# Substitutions in a minibinder against Mini-ribonuclease 3

The starting design was a helical minibinder of 67 residues, modelled against Mini-ribonuclease 3 from Bacillota, or possibly one domain of it. None of these binders was made or assayed, so all structures and binding effects are predictions.

Target sequence: MEKSVNLEKNLNDIKDRITKTYSNAQAIAMNPLALAYIGDGIYSDLIRKYLLGCGHQDVNLMTKTSINYVRASAQAQVIRVLLPELTETETRMFKRGRNTASQVPKNAAPADYRYATGFETLIGYLYLCGDLERMHELIVKSIDIINTHTS

Starting binder: QKHLSAREQLEAFLKSAEYSPDYIEAILEAAGGNDLMYKAFYFYYRRREARNNGDADALLEIDAEQQ

The binder's third helix lay across the target's helices. Its Met37, Ala40, Phe41 and Tyr44 gathered around target Tyr37, while its Arg48, Arg51 and Asn52 made polar contacts farther along. On one side, the binder loop spanning Glu18 to Ser20 met the target loop around Gln103, Pro105 and Lys106. On the other, helix 4 rested against target Asn60, Thr63, Lys64 and Ile67.

Each step was compared with the parent sequence, meaning the best design up to that point.

## Step 1: R48L

On a quick pass, R48L seemed to hurt predicted binding. In helix 3, binder Arg48 had packed against target Tyr113 and hydrogen-bonded to that residue's backbone and to Thr117. Leucine, shorter and without side-chain donors, only grazed Tyr113, which probably explained the loss. Arginine stayed.

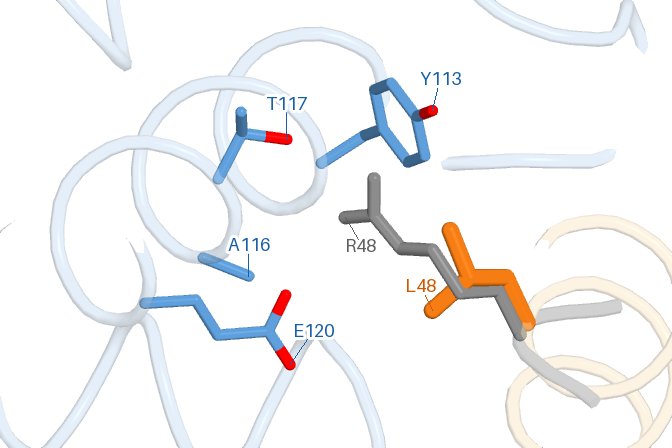
R48L beside target Tyr113, Ala116, Thr117 and Glu120, with the old side chain gray, the new one orange and target residues blue. Dashes in these pictures mark polar contacts in a single prediction; the description keeps to bonds found in a majority of the models.

## Step 2: F41R

Against the parent sequence, F41R was predicted to bind far more weakly. Binder Phe41, in helix 3, had packed against target Tyr37. With arginine, no reliable pose emerged, so its contacts could not be read. A charged group was plausibly a poor replacement for a ring on this hydrophobic patch, and the substitution was dropped.

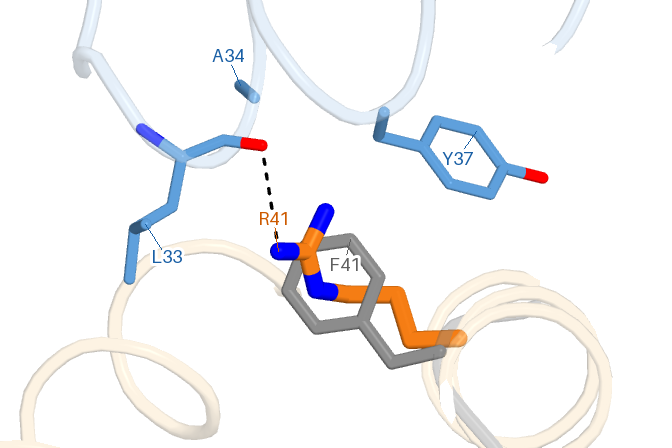
F41R with target Leu33, Ala34 and Tyr37.

## Step 3: N52D

Carrying N52D, the binder was predicted to be stronger than the parent sequence. Like asparagine, aspartate at this helix 3 position hydrogen-bonded through its own backbone to target Arg71 and also bonded to the backbone of Ala72. The unchanged contacts did not explain the gain. A negative charge near Arg71 may have helped, although no salt bridge appeared. N52D was carried forward.

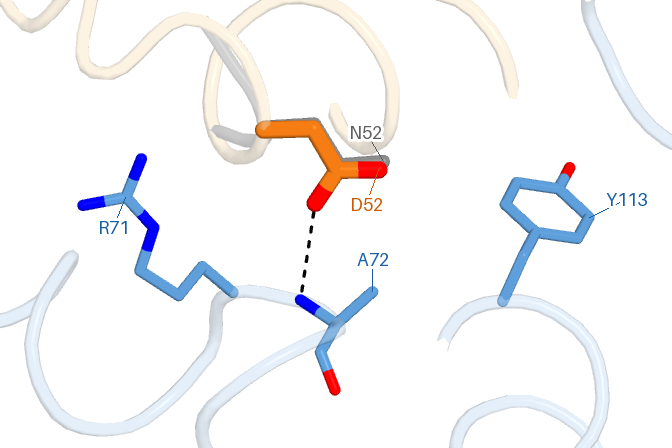
N52D with target Arg71, Ala72 and Tyr113.

## Step 4: Y19F

Once Y19F was made, the modelled interaction was strengthened. In the binder's loop, Tyr19 had packed against target Pro105 and Tyr113 and hydrogen-bonded to the latter. Phenylalanine kept only the Pro105 contact, so the contacts alone did not account for the improvement. Possibly the hydroxyl had cost more to remove from water than its bond repaid. Y19F joined N52D in the parent sequence.

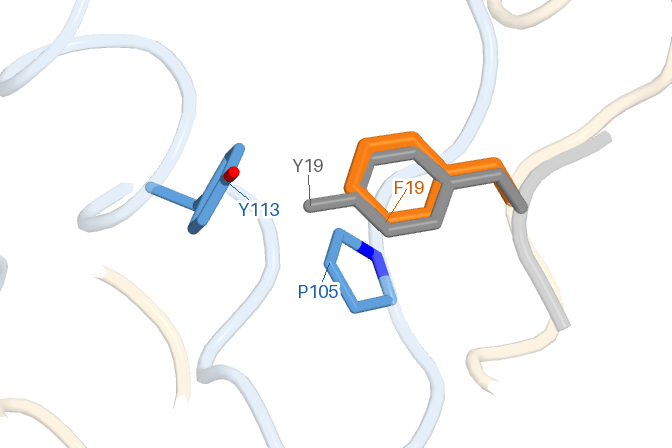
Y19F with target Pro105 and Tyr113.

## Step 5: Y23M

A first look at Y23M suggested no real change in predicted binding. Binder Tyr23, in helix 2, had touched target Leu33, Ala101 and Tyr113, whereas methionine reached only Ala101. The ring's wider contact apparently added little, but with nothing gained, tyrosine remained.

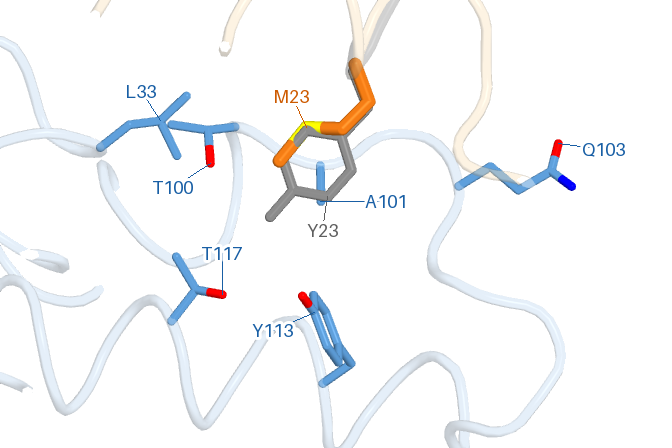
Y23M with target Leu33, Thr100, Ala101, Gln103, Tyr113 and Thr117.

## Step 6: D22E

D22E and the parent sequence were about equivalent in computed binding. Binder Asp22, in helix 2, had hydrogen-bonded to target Ser102, and the longer glutamate found no lasting partner. That bond was probably worth little, as is common where water competes. Aspartate was retained.

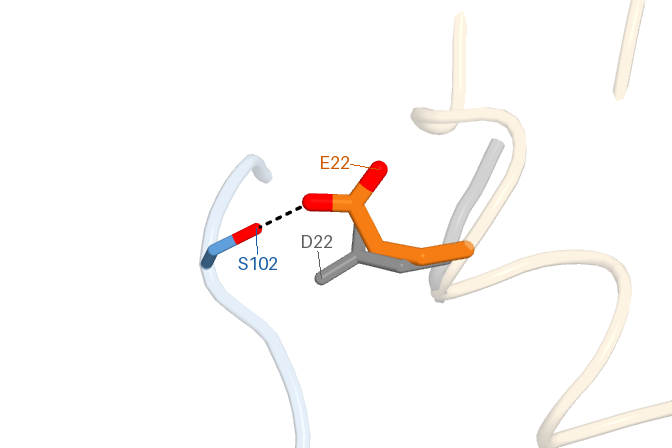
D22E with target Ser102.

## Step 7: Y44K

With Y44K, the design was expected to be a weaker binder than the parent sequence. Binder Tyr44, in helix 3, had packed against target Tyr37 and Asp40 and hydrogen-bonded to Glu120. Lysine still touched Tyr37 and formed salt bridges with Asp40 and Glu120. Elsewhere, binder Ser20 gained a hydrogen bond to the target's Gln103 backbone, while binder Arg51 stopped packing against target Arg71.

The charge pairing looked attractive, but it may not have repaid the cost of desolvating lysine and giving up the ring's broad surface. Tyrosine stayed.

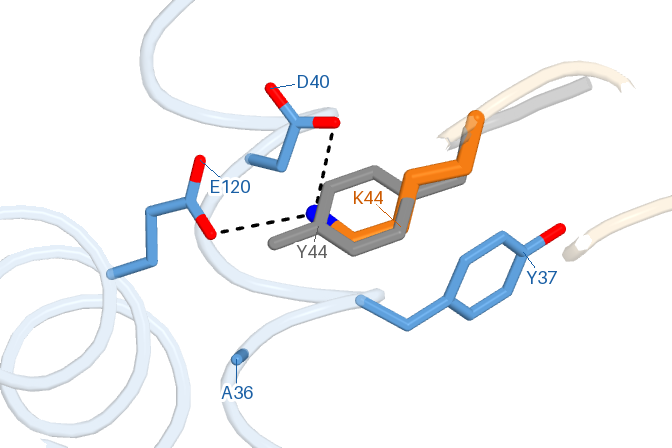
Y44K with target Ala36, Tyr37, Asp40 and Glu120.

## Step 8: A17L

After A17L, the predicted interaction was essentially preserved. Binder Ala17, in helix 1, had only brushed target Pro105 and Lys106. Leucine made no consistent target contact, and binder Tyr23 lost its packing against target Tyr113. The extra bulk seemed to have nothing to fill and was not kept.

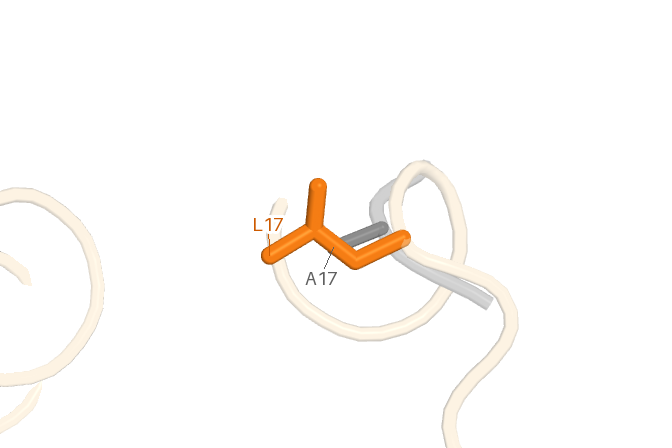
A17L, with no target residue near enough to be drawn.

## Step 9: E18V

At a glance, E18V seemed neutral for predicted binding. In the binder's loop, Glu18 had packed against target Lys106 and formed a salt bridge with it. Valine preserved only the packing, suggesting that this charge pair contributed little overall. The parent sequence kept glutamate.

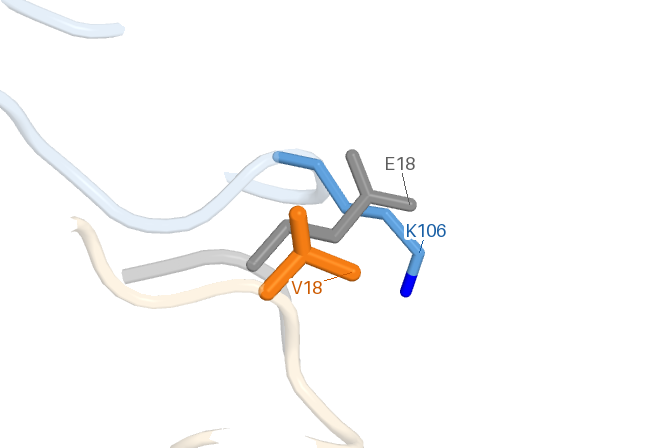
E18V with target Lys106.

## Step 10: A56V

Compared with the parent sequence, A56V was modelled as roughly equivalent. Alanine and valine at this helix 4 position both packed against target Thr63 and Lys64. There was apparently room for the branched side chain, but it reached no new partner and was set aside.

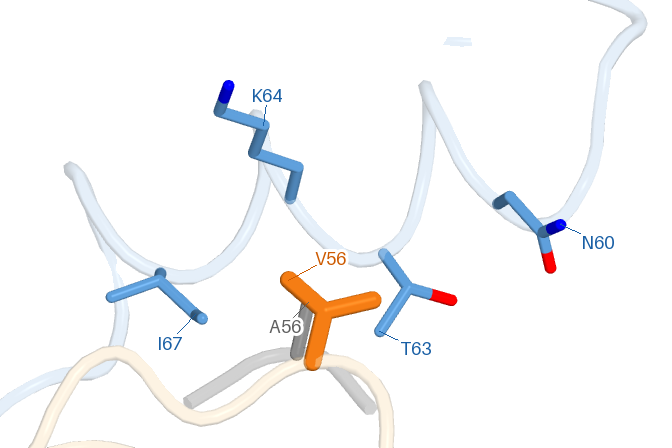
A56V with target Asn60, Thr63, Lys64 and Ile67.

## Step 11: R48F

Carrying R48F, the binder was predicted to be much weaker than the parent sequence. Phenylalanine packed against target Ala72 and Tyr113 but could not reproduce arginine's hydrogen bonds to the Tyr113 backbone and Thr117. Binder Asp52 also lost its bond to the target's Ala72 backbone. Added nonpolar contact apparently could not replace these polar interactions, so arginine remained.

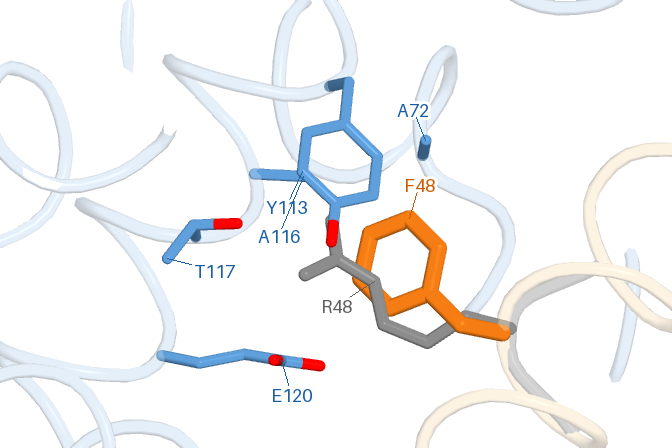
R48F with target Ala72, Tyr113, Ala116, Thr117 and Glu120.

## Step 12: S20G

Once S20G was introduced, the computed interaction became stronger. In the binder's loop, Ser20 had packed against target Gln103. Glycine instead formed a backbone-to-backbone hydrogen bond with it, and the backbone of binder Glu18 gained a bond to Gln103 too. Glycine's lack of a side chain and wider range of backbone angles probably let the loops fit more closely. S20G was carried forward with N52D and Y19F.

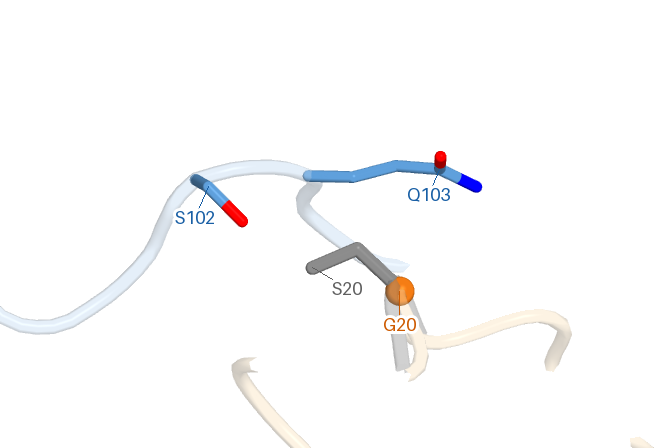
S20G with target Ser102 and Gln103.

## Step 13: G54V

A quick pass on G54V showed little change in predicted binding. Binder Gly54, in the loop between helices 3 and 4, had lain just within reach of target Ile67 and Arg71. Valine packed against Ile67, but this contact was perhaps too peripheral to matter. Glycine stayed.

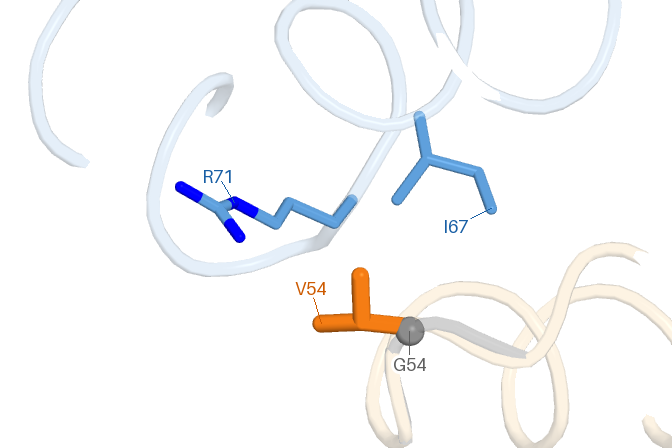
G54V with target Ile67 and Arg71.

## Step 14: D55N

Set against the parent sequence, D55N was about equal in predicted binding. In the same binder loop, aspartate and asparagine each made only glancing contact with target Ile67. The charge seemed to have no role at the interface, and the substitution was not adopted.

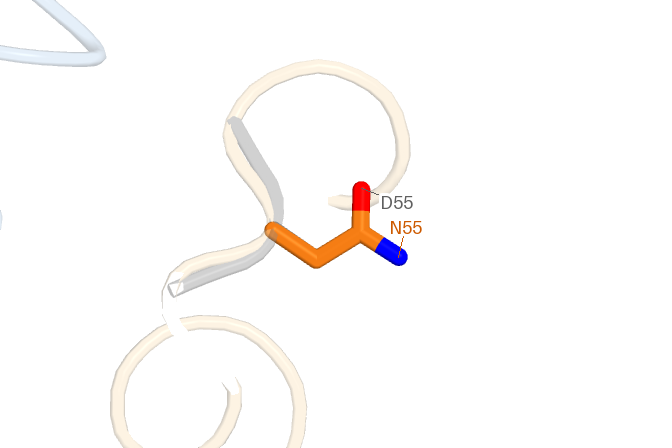
D55N, with no target residue near enough to be drawn.

## Step 15: R48M

With R48M, the binder was expected to be far weaker than the parent sequence. Methionine packed against target Tyr113 but lacked arginine's hydrogen bonds. Binder Ala56 gained contact with target Thr63, while binder Glu18 and Gly20 lost their bonds to target Gln103, and binder Asp52 lost its bond to target Ala72.

These scattered losses suggested that arginine helped seat the whole binder. Like leucine and phenylalanine, methionine had no equivalent of its charged, hydrogen-bonding tip, and it was discarded.

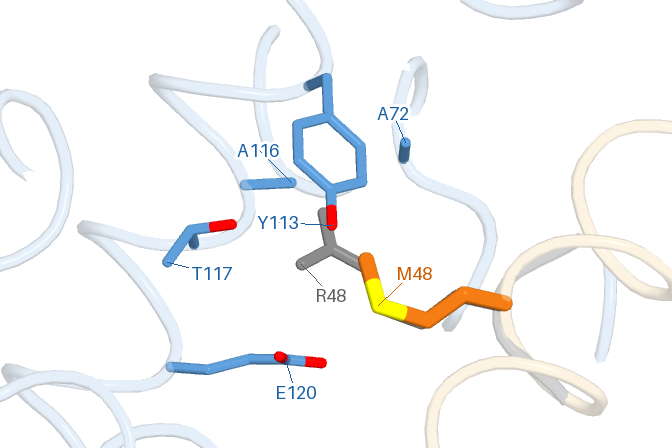
R48M with target Ala72, Tyr113, Ala116, Thr117 and Glu120.

## Step 16: G54F

Once G54F was made, the modelled interaction remained much as in the parent sequence. Phenylalanine turned glycine's faint contacts with target Ile67 and Arg71 into definite packing. As with valine, more contact from this binder loop brought no clear benefit, and glycine was retained.

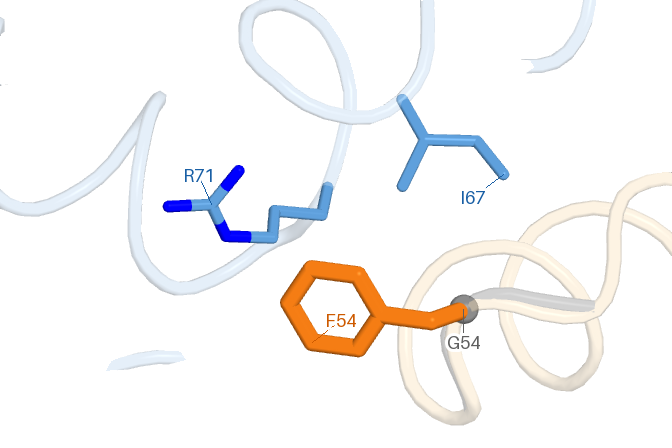
G54F with target Ile67 and Arg71.

## The resulting design

The best design was Y19F+S20G+N52D. It had a confidently modelled interface and was predicted to bind far better than the starting design.

Final binder: QKHLSAREQLEAFLKSAEFGPDYIEAILEAAGGNDLMYKAFYFYYRRREARDNGDADALLEIDAEQQ

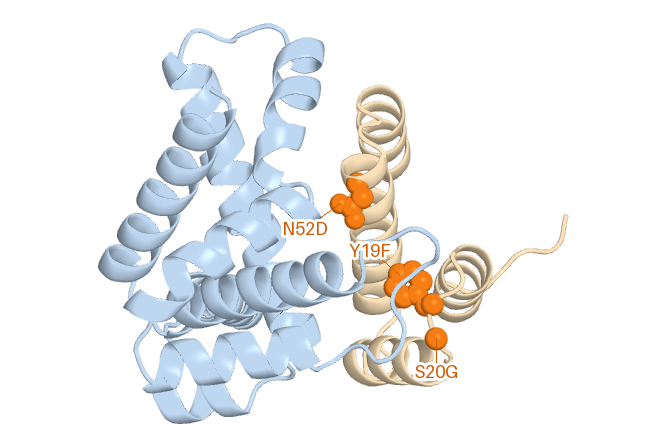
The whole final complex, with the target pale blue, the binder pale orange and the side chains that differ from the start as orange spheres.

## What this target wants from a binder

The predictions favored an interface anchored on binder helix 3. They preferred aromatic residues at binder positions 41 and 44: phenylalanine against target Leu33 and Tyr37, and tyrosine against Tyr37 and Asp40, hydrogen-bonded to Glu120. At binder position 48 they favored arginine, bonded to target Thr117 and the Tyr113 backbone. At position 52, near target Arg71 and Ala72, aspartate did better than asparagine.

In the binder loop, the models favored phenylalanine at 19 against target Pro105, and glycine at 20 for backbone pairing with Gln103. Binder Arg51 and Asp63 formed salt bridges with target Asp40 and Arg48, respectively, but neither was varied, so their importance remained untested.

The substitutions tried at binder positions 17, 18, 22, 23, 54, 55 and 56 made little predicted difference, even when they added packing. The changes to avoid, by these predictions, were nonpolar replacements for binder Arg48 and positively charged replacements for the rings at 41 and 44, even where new salt bridges formed.